Target, an OmpR/PhoB-type domain-containing protein from the Microgenomates group: MDQQTLLTIGKRLKELEKLFNNLSIADINNQSKLRGKNKILLDHFENNKSKIINKDEIAEIIWDNPDVTDWAINQVISRFRKKLKKLGINPKRLETINNRGYMWN

Starting antibody Fv: VH: QVQLQESGPGLVQPSQSLSITCTVSGFSLSRYSVHWVRQSPGKGLEWLGVIFGDGSTSYNAAFISRLSISKDNSKSQVFFKMNSLQTNDTAIYFCVREGRRRIPFQYWGQGTLVTVSA VL: DVLMTQTPLSLPVSLGDQASISCRSSQTLLDDDGNNYFEWYLQKPGQSPKLLIYKVSNRASGVPDRFSGSGSGTDFTLKISRVEAADLGVYYCFQYYDSQLTFGGGTKLEIK

This is the structural model for those sequences.
Amino acid sequence: MDQQTLLTIGKRLKELEKLFNNLSIADINNQSKLRGKNKILLDHFENNKSKIINKDEIAEIIWDNPDVTDWAINQVISRFRKKLKKLGINPKRLETINNRGYMWN
Amino acid sequence: QVQLQESGPGLVQPSQSLSITCTVSGFSLSRYSVHWVRQSPGKGLEWLGVIFGDGSTSYNAAFISRLSISKDNSKSQVFFKMNSLQTNDTAIYFCVREGRRRIPFQYWGQGTLVTVSA
Amino acid sequence: DVLMTQTPLSLPVSLGDQASISCRSSQTLLDDDGNNYFEWYLQKPGQSPKLLIYKVSNRASGVPDRFSGSGSGTDFTLKISRVEAADLGVYYCFQYYDSQLTFGGGTKLEIK
């Protein structure tokens, strides 16, 4: 591989690095637009990536009360997913883990 | 010790607005959701909406255009307002708190009768 | 919205009879975890509704064992093995599976 080809590859790698950094900044900026319950949820999920968060824990962080209905928890999660989608954040990052709770990837 | 008590106008004319206050005791409105349910001769029991501990709301789709639920946590009061009443809105209106351990609708107020009549 | 259809609308009985009330939902109330989001309420004359049976078959506190609930998915049944005067009133089924909460039309249990 000649020297000119190596310089060209180096230039392209720098360009790719800049694009990757800009995508990361855009994702952070979109996440910062969350407010209220959705911000509380996102902050908790980001601090606990790849860990299963059960429904009692969701209820506690949202209402300071683990004795809410499954219906109320399901509504909050559904609204969270819809808001993520509106902001261009992939809502499938929040997986439902049957009988266990939710996991944020 | 959990109690809910509705206070409403009794009689309302068609096209007017309905305001009902639910006064609660024995629990914090910041921790528990309060629902509104009505009972009428024509449609039986109907769920109308809910206000959650954080103040967000969800409404029955049939009522969303004319219904507003709000609250004042420091006064332990939930406010129900429904616009453009018609005679078929005549009903008993209840406020209802969710139960413990994921049981819905455990604590009901006594209800307040609202009659819509010209 | 989930339609909840109760039958019968009126159920005349003699005291001591067995009574059976049916409720059918227009879509399944069973989640992937095996939970049915289905309840029975009893409203006695002059009173607010009270929870009778939660999650199909679990009696609420203070409910006698002559009340039993059964069913799954879309078809649910409430049975009263020996009707007493205190059991008279209107029974409502209820679903909280859907985001729009709905009741059945009611079944009035009354003396023949």

The site spans helical residues K55, D56, I62, W63, D70, W71, A72, Q75, V76 and R79, and loop residues D64, N65, D67, V68, T69, N98 and N99. Antibody residues are marked HC (heavy chain) or LC (light chain) and numbered sequentially along each; unmarked residues are the target's. All structures and binding changes here are computed and scored, with nothing measured at the bench. Each step modifies the parent, the best design so far.

Problem: The starting antibody has no reliable pose, so its contacts are unknown. What follows from HC E98N in CDR-H3 with LC L101F in CDR-L3?

Solution: The pair is predicted to diminish binding, and the parent stays. Removing a charge and enlarging a hydrophobic side chain still leaves the placement uncertain, so contacts offer no explanation.

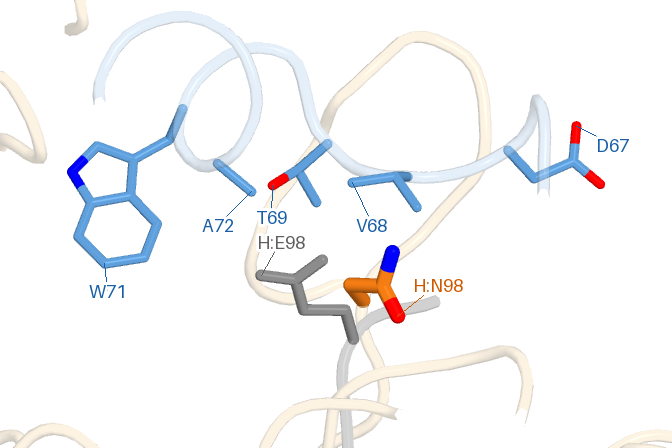
HC E98N near D67, V68, T69, W71 and A72, with the old side chain gray, the new one orange and target residues blue. The close-ups each come from a single predicted structure, whose polar contacts are dashed; the text follows the consensus of the predictions, so the two can differ.

Problem: HC D54E/R102N lengthens an acid in CDR-H2 and removes a positive charge from CDR-H3, neither with known contacts. How does it fare?

Solution: Binding is predicted to get a large boost, and this becomes the parent. A definite pose emerges, with HC E54 lying against I62 and W63, hydrogen bonding to W63 and forming a salt bridge with R79. HC N102 has no lasting contact. Glutamate's extra reach may matter, but so may the loss of arginine, and this step cannot separate them.

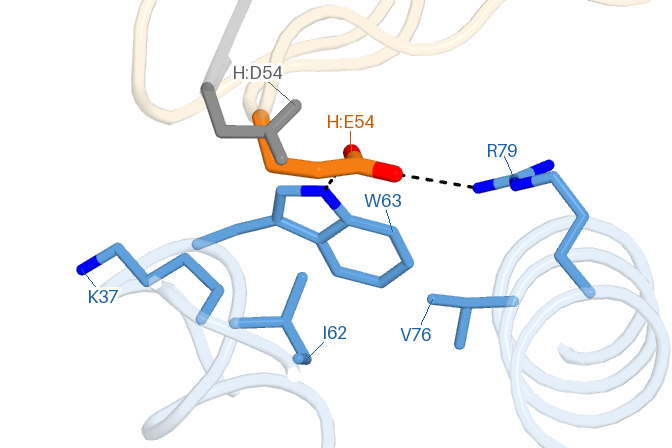
HC D54E with target K37, I62, W63, V76 and R79.

Problem: HC G99, in CDR-H3, grazes D67, V68 and T69. What does HC G99N do?

Solution: The variant is expected to be a much weaker binder and is dropped. Asparagine makes the same faint contacts, while HC E54 newly touches target K37. The contacts do not explain the loss; perhaps the loop needs glycine's small size or backbone freedom.

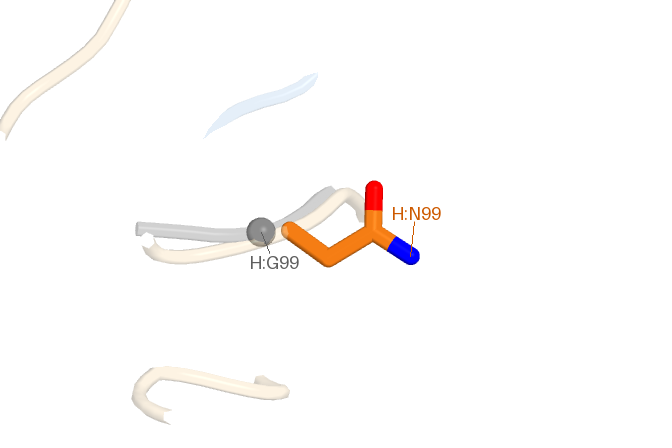
Close-up of HC G99N, with no target residue near enough to draw.

Problem: HC P104 in CDR-H3 only brushes T69, and LC D98 in CDR-L3 hydrogen bonds to W71 through its backbone. What comes of HC P104M with LC D98T?

Solution: This design is superior by the score, and both substitutions carry forward. HC M104 rests against T69 and W71, while LC T98 keeps the backbone bond. A flexible, nonpolar methionine plausibly suits the tryptophan ring, though shedding an acid near an acidic surface could also contribute.

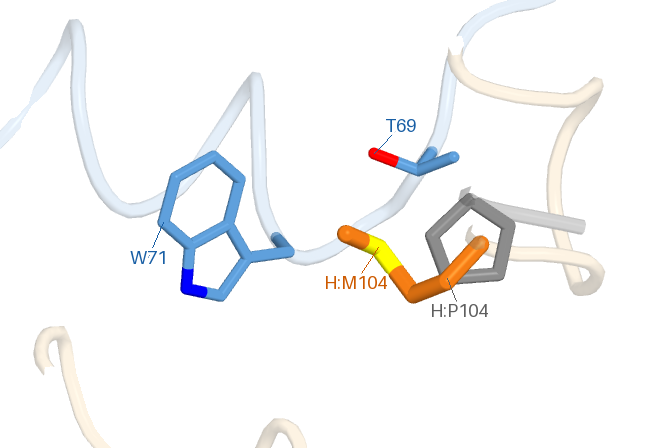
HC P104M beside T69 and W71.

Problem: HC R31, in CDR-H1, forms a salt bridge with D64 and hydrogen bonds to that residue's backbone. It also leans on N65 and bonds to it through its own backbone. How does HC R31Y compare?

Solution: Tyrosine is predicted to diminish binding, so arginine stays. Of those contacts, only the backbone bond to N65 survives. Elsewhere, HC S56 leaves R79 and HC E54 meets target K37. A neutral ring probably cannot replace a long cation paired with D64.

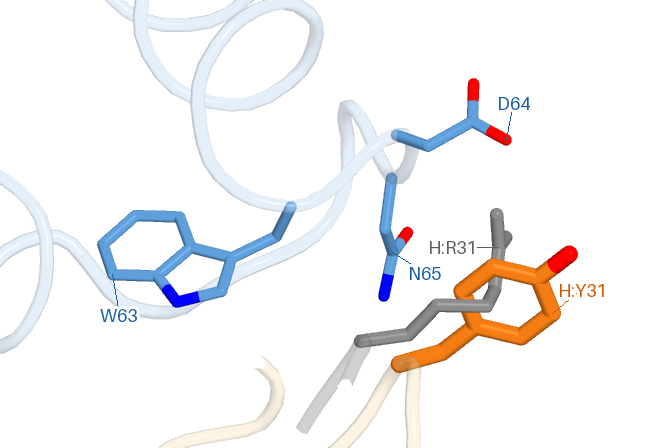
HC R31Y with W63, D64 and N65.

Problem: HC S58 in CDR-H2 lightly touches R79, and HC Q106 in CDR-H3 has no consistent contact. What is the effect of HC S58D/Q106A?

Solution: The score is essentially level, and the parent is kept. HC D58 gains a salt bridge with R79, and HC A106 remains out of contact. R79 already pairs with HC E54, so a second acid may add little, although the two substitutions could also offset each other.

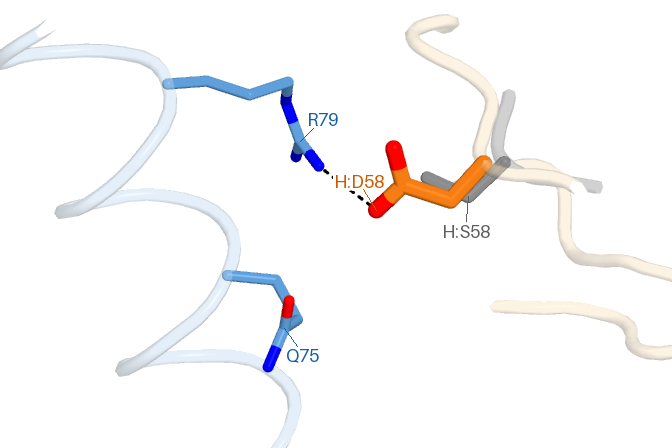
HC S58D beside Q75 and R79.

Problem: HC N102, in CDR-H3, makes no persistent contact with the target. What happens with HC N102E?

Solution: Predicted binding falls sharply, no reliable pose remains, and the substitution is discarded. A likely cause is repulsion, since the new acid would sit near D70 in an already acidic stretch. A position can matter without touching the target.

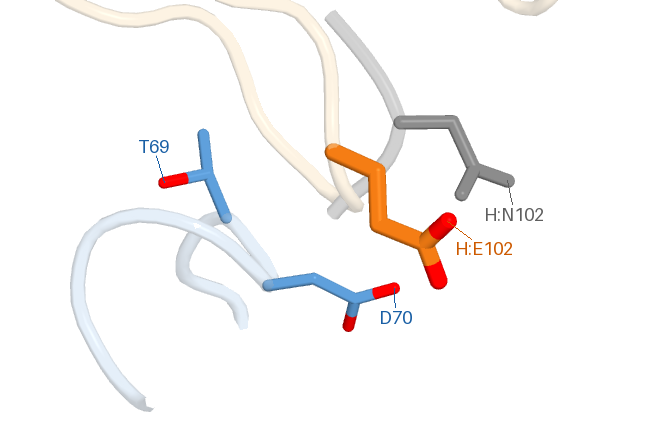
HC N102E laid onto the parent's pose, with T69 and D70.

Problem: LC Y37, in CDR-L1, makes glancing contact with D70. What does LC Y37K bring?

Solution: The lysine variant is expected to be a stronger binder and becomes the parent. LC K37 forms a salt bridge with D70, and nearby LC D33 gains one with K55. Giving D70 an oppositely charged partner in place of a neutral ring is the likeliest benefit.

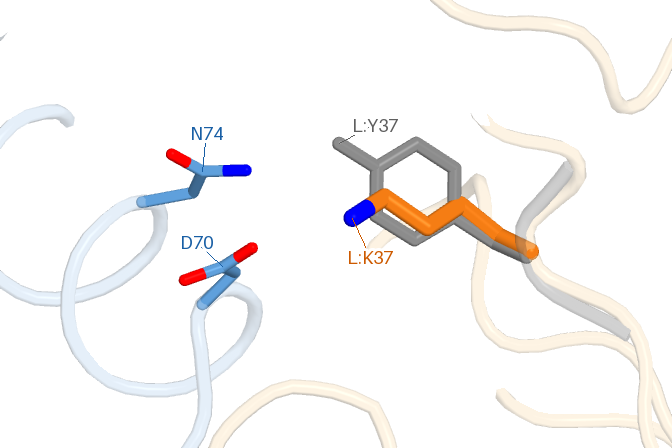
LC Y37K with D70 and N74.

Problem: Besides its salt bridge with K55, LC D33 lies against N99 and hydrogen bonds to that residue's backbone. Where does LC D33G leave the design?

Solution: Predicted binding hardly moves, and the parent stands. The salt bridge goes, but LC G33 bonds to N99 through its backbone, and LC N35 adds another hydrogen bond to N99. These may compensate, or the K55 pairing may simply be worth little.

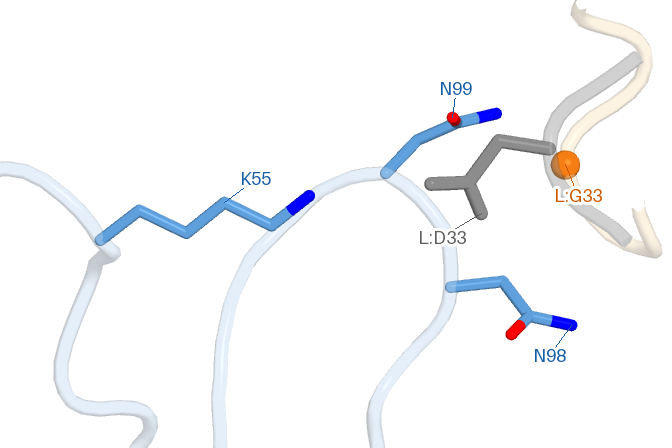
LC D33G with K55, N98 and N99.

Problem: LC K37 pairs with D70, and LC L101 sits against W71. What results from LC K37R/L101Y?

Solution: The result is far inferior by the score, loses its defined pose and is set aside. Arginine keeps the charge but has a broader tip, and tyrosine is larger and more rigid than leucine. Either could crowd the area around D70 and W71, and neither is tested alone.

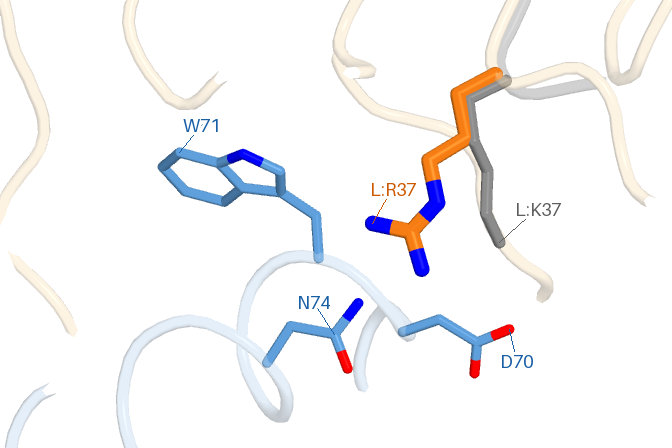
LC K37R laid onto the parent's pose, with D70, W71 and N74.

Problem: HC R31 engages D64 and N65, while HC S58 skims R79. How does HC R31D/S58D perform?

Solution: The pair is predicted to diminish binding greatly and is not kept. HC D58 again bridges to R79, but HC D31 retains only the backbone bond to N65. As with HC R31Y, HC S56 loses R79 and HC E54 touches target K37. Because HC S58D appeared earlier in a neutral pair, suspicion falls on HC D31, which sets an acid near D64.

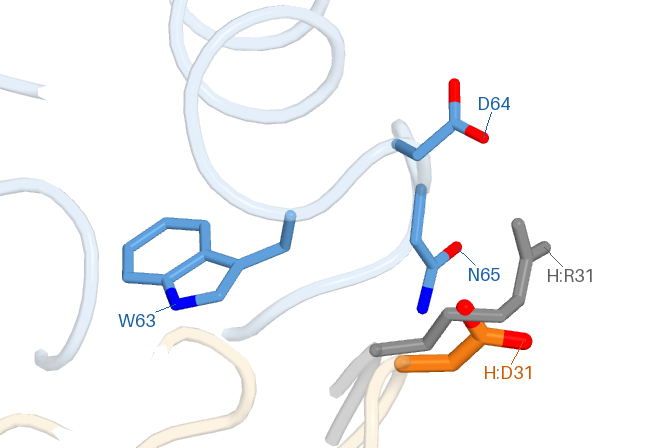
HC R31D with W63, D64 and N65.

Problem: HC R101, in CDR-H3, forms a salt bridge with D56 and backbone-to-backbone hydrogen bonds with V68 and D70. What does HC R101H do?

Solution: The variant is expected to bind about as well, so the parent remains. Histidine gives up the salt bridge but keeps both backbone bonds, suggesting that the main chain matters more here than the charge.

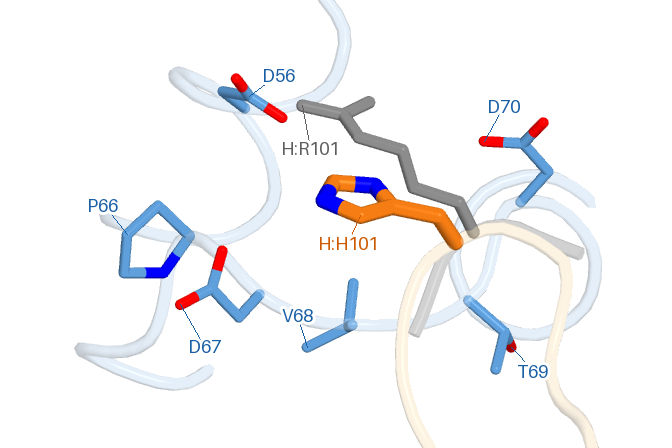
HC R101H with D56, P66, D67, V68, T69 and D70.

Problem: HC I103 in CDR-H3 just reaches T69, and LC D32 in CDR-L1 just reaches N98. What follows from HC I103V with LC D32T?

Solution: By the score it is a draw, and neither substitution is adopted. HC V103 still grazes T69, and LC T32 makes a backbone hydrogen bond to N99. Meanwhile, LC D33 loses K55 and N99 and lies near the like-charged D70. This edge of the interface seems able to rearrange at little net cost.

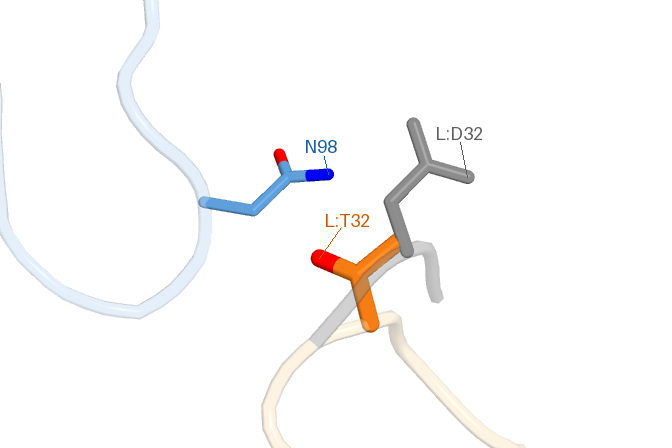
LC D32T beside N98.

Problem: HC R101 holds D56 by its side chain and V68 and D70 by its backbone, while LC L101 contacts W71. What about HC R101P with LC L101F?

Solution: A far weaker binder is predicted, with no dependable pose, and the parent is retained. Proline lacks an amide hydrogen and restricts the backbone, so it could break the pairing that histidine preserves. Phenylalanine may also crowd W71, and the blame cannot be apportioned.

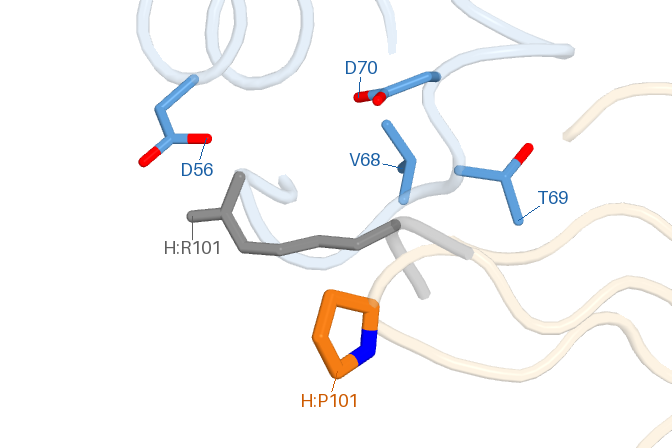
HC R101P laid onto the parent's pose, with D56, V68, T69 and D70.

Problem: HC S58 has only marginal contact with R79. How does HC S58N fare?

Solution: Predicted binding is much the same, so serine stays. Asparagine adds a hydrogen bond to Q75, which may merely replace bonds to water. As with aspartate here, a new polar contact brings no clear gain.

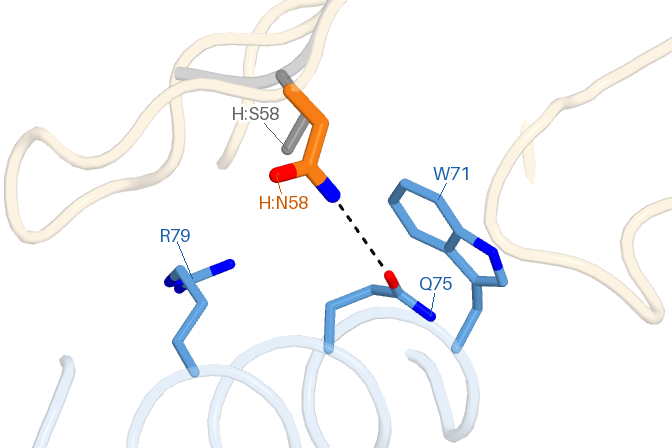
HC S58N with W71, Q75 and R79.

Problem: In CDR-H2, HC F52 lies against W71, A72, Q75 and R79, and HC S56 also touches R79. What comes of HC F52V/S56Q?

Solution: This pair is markedly inferior by the score and is left behind. HC Q56 still touches R79, but HC V52 only brushes W63, and HC E54 loses its packing against I62 and W63 and its salt bridge with R79. Valine is probably too small to cover the helix as the ring does, though glutamine could also unsettle the loop.

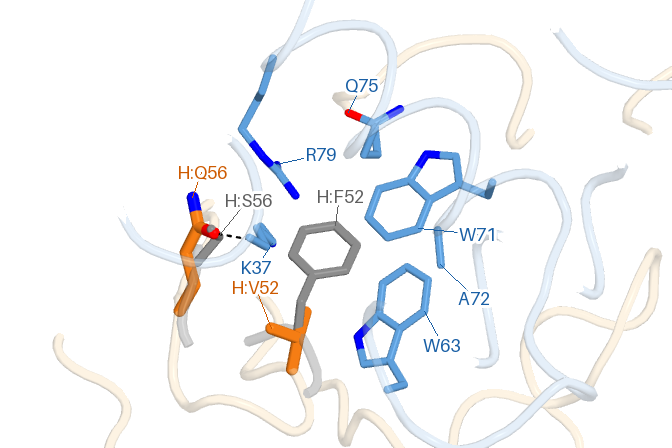
HC F52V/S56Q with target K37, W63, W71, A72, Q75 and R79.

The best design overall carries HC D54E/R102N/P104M and LC Y37K/D98T. It has a confidently modelled interface and is expected to be a far stronger binder than the start.

Final sequence: VH: QVQLQESGPGLVQPSQSLSITCTVSGFSLSRYSVHWVRQSPGKGLEWLGVIFGEGSTSYNAAFISRLSISKDNSKSQVFFKMNSLQTNDTAIYFCVREGRRNIMFQYWGQGTLVTVSA VL: DVLMTQTPLSLPVSLGDQASISCRSSQTLLDDDGNNKFEWYLQKPGQSPKLLIYKVSNRASGVPDRFSGSGSGTDFTLKISRVEAADLGVYYCFQYYTSQLTFGGGTKLEIK

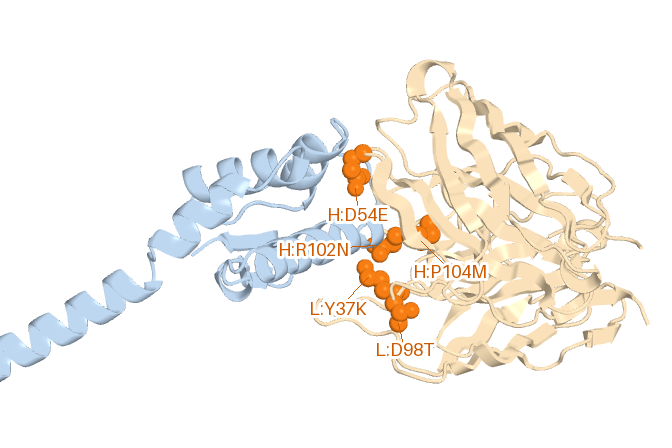
The whole final complex, with the target pale blue, the antibody pale orange and side chains that differ from the start as orange spheres.

The predictions favor a binder that encloses W71. HC H35, HC V50, HC F52, HC M104, LC Y96 and LC L101 all lie against it, and LC T98 adds a backbone bond. An aromatic ring at HC 52, a flexible nonpolar side chain at HC 104 and leucine at LC 101 appear to suit this center, though these positions are only varied in pairs with others.

Around it, the predictions favor matched charges: arginine at HC 31 for D64, lysine at LC 37 for D70, and glutamate at HC 54 for R79 and W63. HC R100 with D67 and HC E98 with T69 complete the modelled grip, but neither is tested alone. CDR-H3 seems to need glycine at HC 99 and a backbone at HC 101 able to pair with V68 and D70.

The predictions argue against acids at HC 31 or HC 102, tyrosine at HC 31 and asparagine at HC 99. More tentatively, they disfavor proline at HC 101, a small residue at HC 52 and aromatics at LC 101. Extra polar contacts at HC 58 offer little, and the salt bridges to K55 and D56 each appear dispensable.